The target was a YfbM family protein from Yinghuangia.

Target sequence: MSVRYYWQRVPGDWLGSKSPRQLWDVLMGRVTDDAVPRAISVQSSCSLMHYLLATAAPDDPAAELPLFGGGLLREGAEHPEYGFVGVELFALTPDDVRSAADFLERAPLEQWVAEHDPLLRERARELGFSGAFNQDWADYLVENLLAVSSYFREAAKAGHAVVSWQNA

Starting minibinder: MTKEEIKLLLLVHFQKLNKEMDEMAKNLSPKLLKKVDKYQEELFDFLQSLYSSEELNFTEEEIKELFEEFREKMIKKIEKLQEEEKNQ

This is the structural model for those sequences.
Amino acid sequence: MSVRYYWQRVPGDWLGSKSPRQLWDVLMGRVTDDAVPRAISVQSSCSLMHYLLATAAPDDPAAELPLFGGGLLREGAEHPEYGFVGVELFALTPDDVRSAADFLERAPLEQWVAEHDPLLRERARELGFSGAFNQDWADYLVENLLAVSSYFREAAKAGHAVVSWQNA
Amino acid sequence: MTKEEIKLLLLVHFQKLNKEMDEMAKNLSPKLLKKVDKYQEELFDFLQSLYSSEELNFTEEEIKELFEEFREKMIKKIEKLQEEEKNQ
């Protein structure tokens, strides 16, 4: 399933001082005058990115941090017609962010994508992508992983936490 | 509706439309999918403009109409990309 995944860096003390809904508002209201840098996002590739990292580094717990990692923050209510209505965020502490940033920096991402091409092709098929996993898809996957790596490095340098949200 | 109820309903309609756009685009090549990224950024910007409004004075019917109008534009754009993919 192809969905957009977001990361928003925030000062680390905001994990304790803001509610999940307030943190989601920061992600959504990034056009404010606050000095919080803009969120980044990727489309259509978060499941493959997660699969690659877990497959290439199965014994490194930091591999689980960039996507779907950290604590779950949830705030909302059950609606009779729409089911759960609210926000669900993944929260990485500043320590988690540093670990994720270091992992992504040392990861030979282009090499990993090339080495795991048959597995990525099969996983893409299972996820409902067409049988079109090709060099364009491999390049797109690398491009997205490098953008996330750069974002995490800047967050780590600032001592920031990162909240992430999958629009699912 | 309270302002919180309005914000939650906006999120519901955003999620429905974004899921529909994702499903329509899932088989597109990365080149065409990057074009869809632009359209989905427009949807996100649309939601942000409504969500950040200080007045937040929408009825449920107005919310549905706003999203349906926006949906029709987005679906047509993605349909053109689907046709472009078939012709490659």
């Amino acid at each position: 399933m192809s969905v957009r995944y977001y990361w928003q860096r925030v000062p680390g003390d905001w994990l304790g001082s803001k509610s999940p809904r307030q943190l989601w508002d920061v992600l959504m209201g990034r056009v404010t005058d606050d000095a919080v840098p803009r969120a980044i996002s990727v489309q259509s590739s978060c499941s493959l990115m997660h699969y690659l990292l877990a497959t290439a580094a199965p014994d490194d717990p930091a591999a689980e941090l960039p996507l779907f990692g950290g604590g779950l923050l949830r705030e909302g209510a059950e609606h009779p017609e729409y089911g759960f209505v609210g926000v669900e965020l993944f929260a990485l502490t500043p320590d988690d962010v540093r670990s994720a940033a270091d992992f992504l920096e040392r990861a030979p991402l282009e090499q990993w994508v090339a080495e795991h091409d048959p597995l990525l092709r099969e996983r893409a098929r299972e996820l409902g992508f067409s049988g079109a996993f090709n060099q364009d898809w491999a390049d797109y996957l690398v491009e997205n992983l490098l953008a996330v790596s750069s974002y995490f490095r800047e967050a780590a340098k600032a001592g920031h936490a990162v909240v992430s949200w999958q629009n699912a | 509706m309270t302002k919180e109820e309005i914000k939650l309903l906006l999120l519901v309609h955003f999620q429905k439309l974004n899921k529909e756009m994702d499903e329509m685009a899932k088989n597109l090549s990365p080149k065409l999918l990057k074009k869809v990224d632009k359209y989905q950024e427009e949807l996100f910007d649309f939601l942000q403009s409504l969500y950040s409004s200080e007045e937040l004075n929408f009825t449920e019917e107005e919310i549905k109409e706003l999203f349906e109008e926006f949906r029709e534009k987005m679906i047509k754009k993605i349909e053109k990309l689907q046709e472009e993919e078939k012709n490659q």

Every structure and every effect on binding described here came from computation, not experiment.

## Step 1: Positions 37 and 51

With D to I at position 37 and Y to T at position 51, the variant looked like a worse predicted binder than the starting design. D37 had formed a salt bridge with target R4, whereas isoleucine offered a backbone hydrogen bond to it and packing on target Q43. Y51 had rested against target W24 and D25, hydrogen-bonding to the latter, and the short threonine made no lasting contact. Either loss could have mattered.

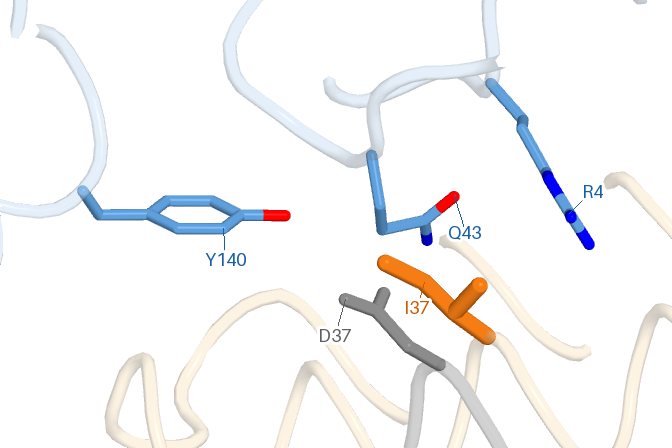
D to I at position 37 beside target R4, Q43 and Y140, with the old side chain gray, the new one orange and target residues blue. Each close-up shows one of several predicted models, with close polar atoms joined by dashes; only those that persist from model to model count as bonds in the text.

## Step 2: Positions 40 and 60

My guess from the modelling was that Q to R at position 40 with E to W at position 60 weakened binding. Arginine kept the glutamine's hydrogen bond to target Q43, but put a positive charge beside target R4, probably causing repulsion. E60 had only grazed target Y82, and tryptophan found no steady partner.

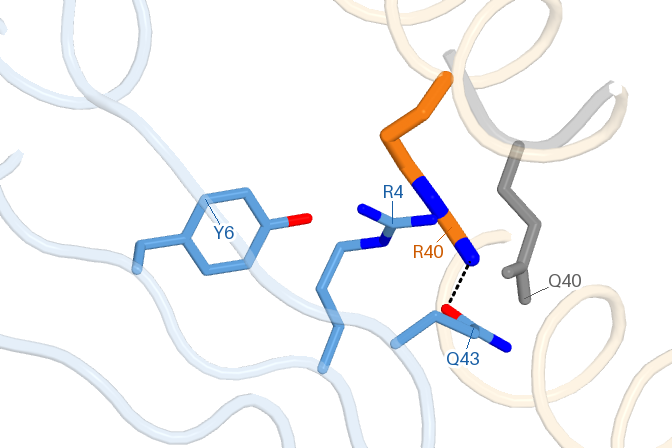
Q to R at position 40, with target R4, Y6 and Q43.

## Step 3: Positions 37 and 60

Under D to T at position 37 and E to Y at position 60, predicted affinity moved downward. Threonine hydrogen-bonded to target R4 but could not pair with its charge. Y60 gained a hydrogen bond to target Y82, which apparently did not make up for the missing salt bridge.

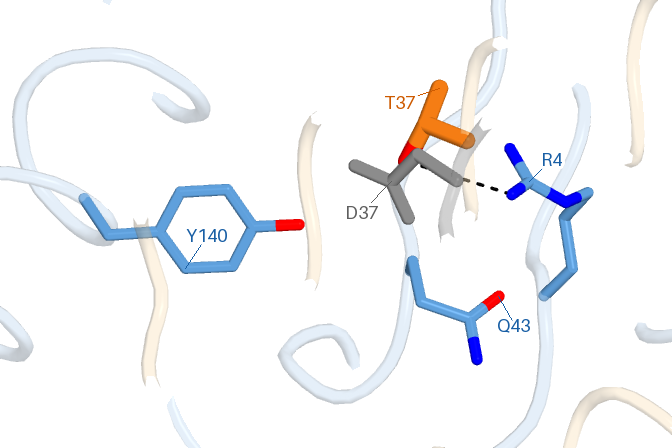
D to T at position 37, with target R4, Q43 and Y140.

## Step 4: Positions 30 and 48

Next to the working design, still the starting sequence, the variant with P to F at position 30 and Q to E at position 48 was predicted to bind worse. Phenylalanine touched the same target residues as proline: D136, W137 and Y140. Q48 had hydrogen-bonded to the backbone of target M28, while glutamate, which lacks the amide's donor group, only brushed that loop region.

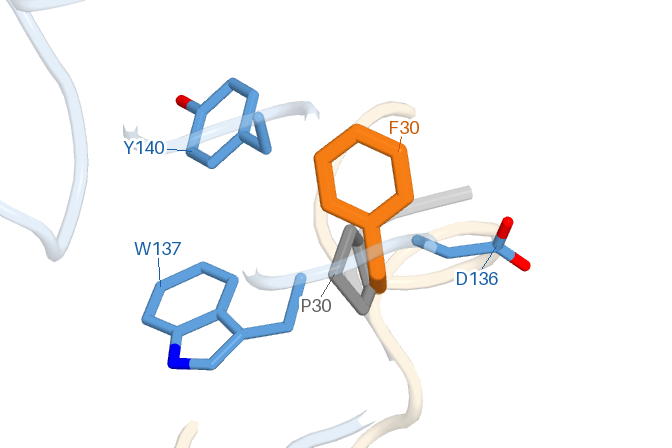
P to F at position 30, with target D136, W137 and Y140.

## Step 5: Positions 40 and 60

Q to K at position 40 with E to R at position 60 performed worse than the working design in the predictions. Lysine gave up the glutamine's contacts with target R4 and Q43 and merely skimmed target N167, perhaps because a positive charge was unwelcome near R4. Position 60 stayed marginal.

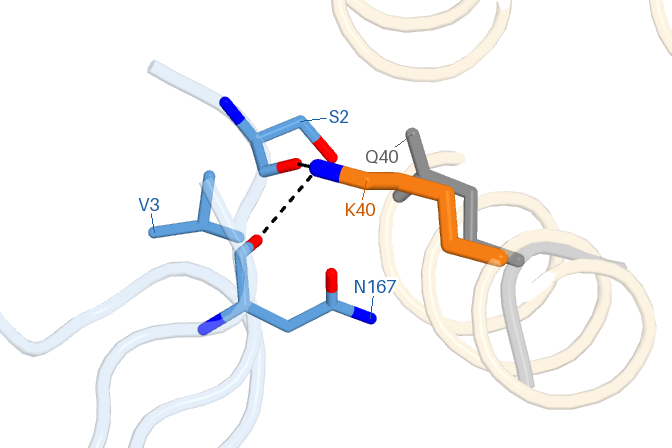
Q to K at position 40, with target S2, V3 and N167 and the old binder overlaid on the new pose.

## Step 6: Positions 37 and 40

Combining D to Y at position 37 with Q to L at position 40 gave what looked like a worse predicted binder. The mutations removed the acid that paired with target R4 and the amide that bonded to target Q43. The pose was too uncertain to say what the replacements touched.

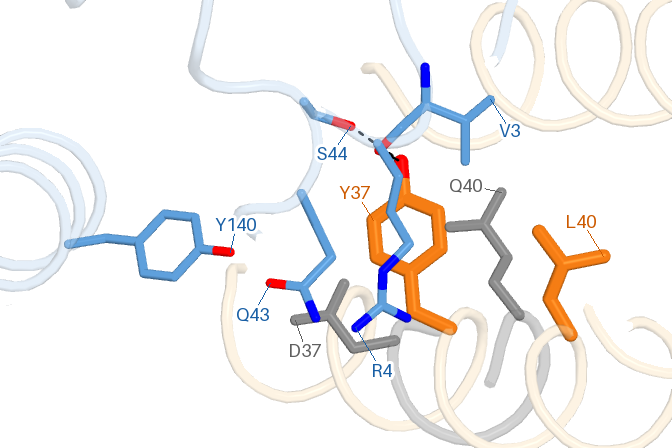
D to Y at position 37 and Q to L at position 40, with target V3, R4, Q43, S44 and Y140.

## Step 7: Positions 12 and 52

The models led me to guess that V to I at position 12 with S to G at position 52 strengthened binding. Isoleucine lay against target Y82 and V85 as valine had, its extra carbon possibly filling that hydrophobic patch better. S52 had made no steady contact, and glycine just touched target G29.

Elsewhere, binder D45 gained a salt bridge with target R38, and binder Q15 a hydrogen bond to target N167. Neither mutation could be credited alone, and both entered the working design.

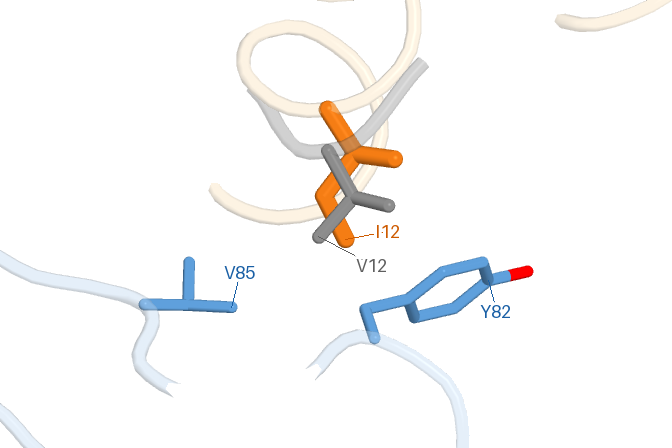
V to I at position 12, with target Y82 and V85.

## Step 8: Positions 9 and 22

Under L to F at position 9 and D to K at position 22, predicted affinity fell sharply. In the working design, L9 had no stable target contact and D22 leaned on target S2. Reversing a charge near target R4 might have hurt, but without a reliable pose that remained speculation.

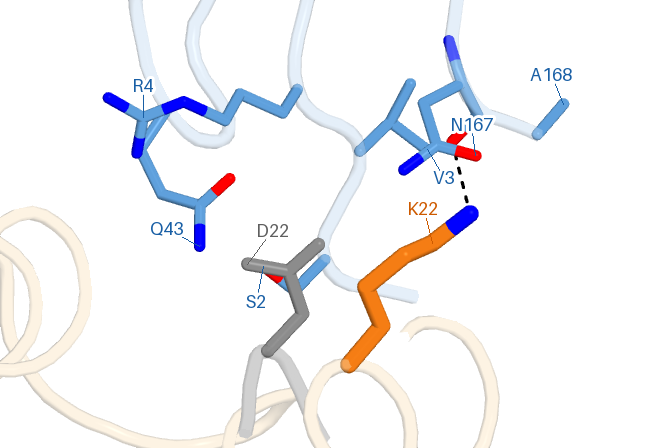
D to K at position 22, with target S2, V3, R4, Q43, N167 and A168.

## Step 9: Positions 30 and 48

Next to the working design, P to L at position 30 with Q to H at position 48 bound worse in the models. Leucine kept the proline's packing partners. Histidine traded the glutamine's hydrogen bond, now to the backbone of target L27, for bonds to the backbones of target M28 and R30. Those changes did not clearly explain the decline, though binder L33 and D37 also lost contacts with target Y140.

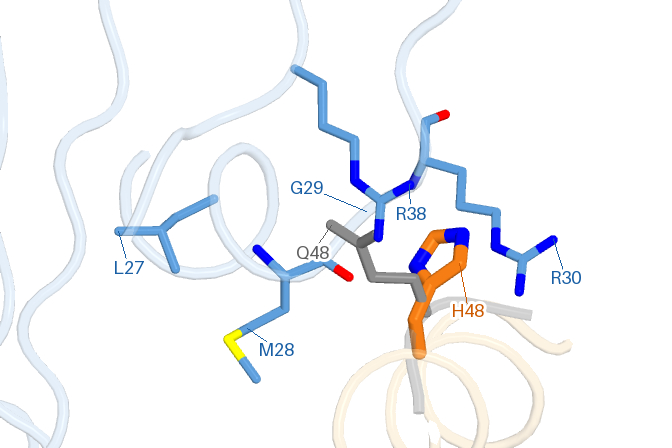
Q to H at position 48, with target L27, M28, G29, R30 and R38.

## Step 10: Positions 36 and 48

Against the target, V to F at position 36 with Q to N at position 48 was expected to perform worse than the working design. Phenylalanine packed on target Q43, which valine had hardly reached. The shorter amide at 48 bonded to the backbone of target M28 instead of L27. Binder E4 and K7 lost salt bridges to target R21 and D25, suggesting that the first helix had shifted.

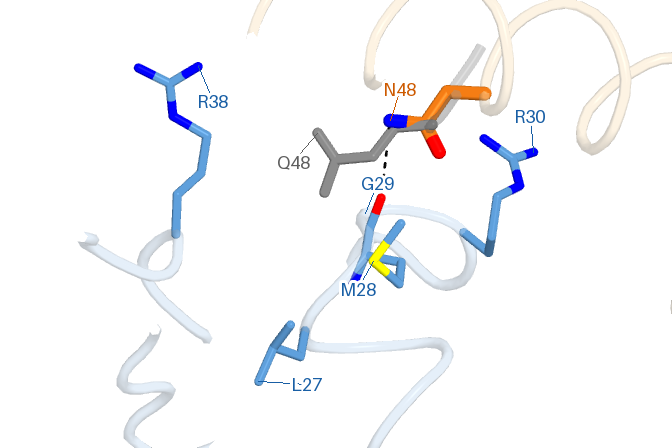
Q to N at position 48, with target L27, M28, G29, R30 and R38.

## Step 11: Positions 33 and 49

The variant with L to D at position 33 and S to D at position 49 looked like a better predicted binder than the working design. Leucine had packed on target W137 and Y140; aspartate let go of W137 but hydrogen-bonded to Y140. D49 formed a salt bridge with target R30, where serine had made no steady contact, and binder D22 gained one with target R4.

Acidic side chains seemed to suit this arginine-rich surface. Both mutations were carried forward.

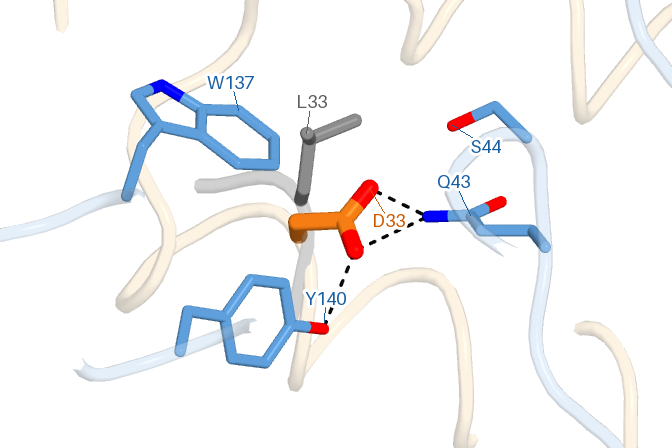
L to D at position 33, with target Q43, S44, W137 and Y140.

## Step 12: Positions 23 and 33

My guess from the computed result was that E to D at position 23 with D back to L at position 33 greatly weakened binding. E23 had hydrogen-bonded to the backbone of target S2, which the shorter aspartate apparently could not reach. Leucine regained target W137 but lost the hydrogen bond to Y140. With position 23 also changed, this did not isolate the value of D33.

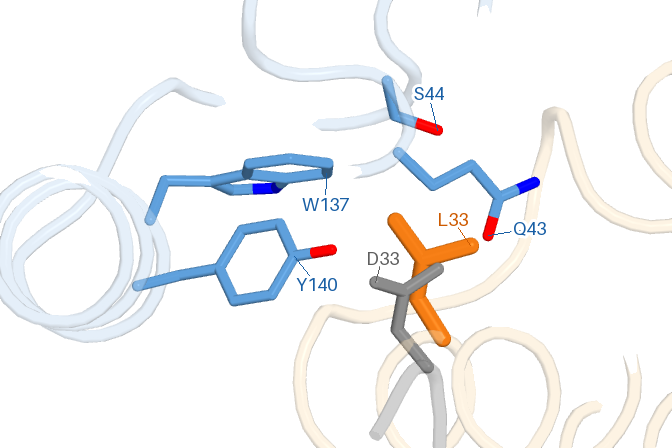
D to L at position 33, with target Q43, S44, W137 and Y140.

## Step 13: Positions 22 and 34

Under D to N at position 22 and K to N at position 34, modelled affinity dropped steeply. D22 had paired with target R4 and K34 with target E143, and neutral asparagine could form neither salt bridge. That was a plausible cause, although the variant's pose could not be trusted.

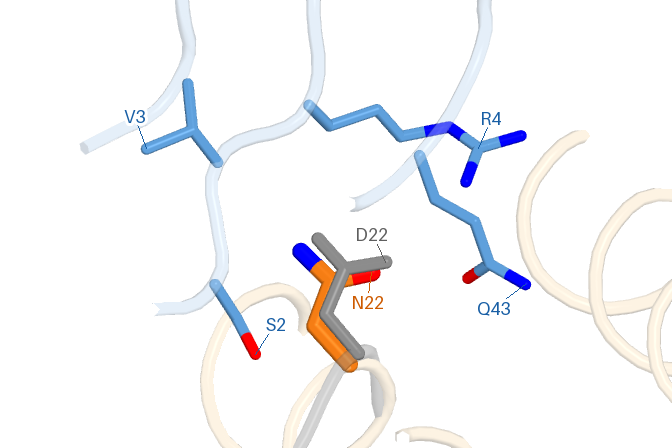
D to N at position 22, with target S2, V3, R4 and Q43 and the variant overlaid on the earlier design's pose.

## Step 14: Positions 25 and 49

Next to the working design, A to Y at position 25 with D to N at position 49 was predicted to bind far worse. Tyrosine turned the alanine's faint touch on target Q43 into real packing, but asparagine lost the salt bridge to target R30. Binder K7, L11 and N18 also lost contacts, so the added bulk may have disturbed the fit.

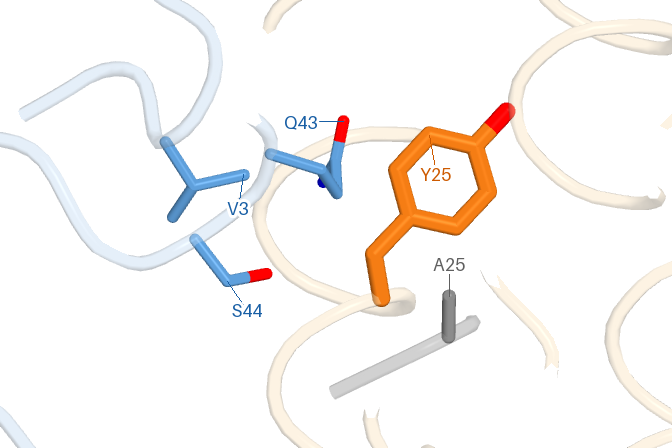
A to Y at position 25, with target V3, Q43 and S44.

## Step 15: Positions 7 and 48

K to R at position 7 with Q to D at position 48 performed far worse than the working design in the models. Despite keeping the charge, arginine lost the lysine's salt bridge to target D25. D48 paired with target R30 but gave up the glutamine's hydrogen bond to the backbone of target L27 and its packing on M28. Another acid near R30 was evidently no guarantee of a gain.

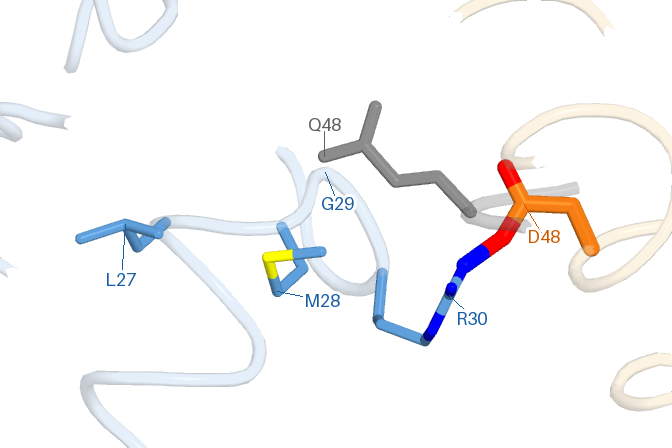
Q to D at position 48, with target L27, M28, G29 and R30.

## Step 16: Positions 8 and 14

With L to V at position 8 and F to Y at position 14, the variant looked like a much worse predicted binder. Valine still packed on target V85. Tyrosine's hydroxyl bonded to target Y6, which phenylalanine had only brushed, while binder N18 lost its own bond to Y6, possibly through competition. Binder L11 also came off target M28.

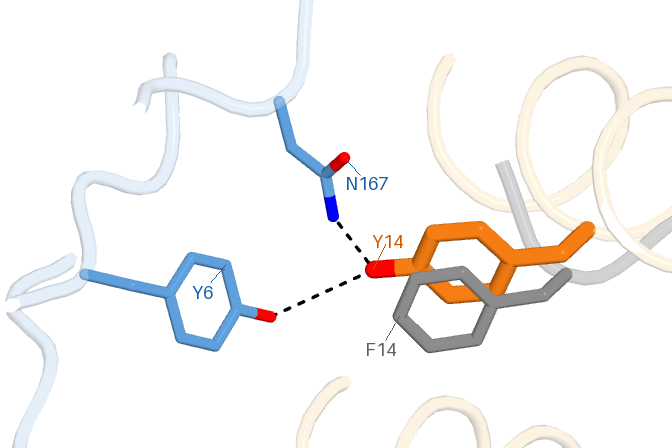
F to Y at position 14, with target Y6 and N167.

## The best design and what the target favored

The best design came from step 11 and carried V to I at position 12, L to D at 33, S to D at 49 and S to G at 52. It was predicted to bind far better than the start, with a confidently modelled interface.

Final sequence: MTKEEIKLLLLIHFQKLNKEMDEMAKNLSPKLDKKVDKYQEELFDFLQDLYGSEELNFTEEEIKELFEEFREKMIKKIEKLQEEEKNQ

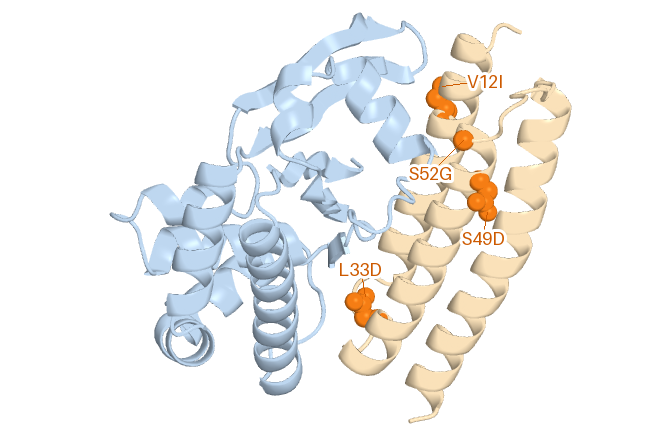
The whole final complex, with the target pale blue, the binder pale orange and side chains that differ from the start as orange spheres.

Since mutations came in pairs, single-position preferences remained inferences. The predictions favored acids facing the target's arginines: binder D22 and D37 at R4, and D45 and D49 at R30, with D45 also reaching R38. Binder lysines at 7 and 34 paired with target D25 and E143.

Hydrophobic packing came from binder L8, L11, I12, P30 and F44, against target V85, W24, Y82, W137 and M28 respectively. The favored hydrogen-bonding groups included a long acid at binder position 23, aspartate at 33, glutamines at 40 and 48, and tyrosine at 51.

The predictions argued against removing those charges, placing positive side chains near target R4, replacing binder P30 or Q48, and adding aromatic bulk beside target Q43.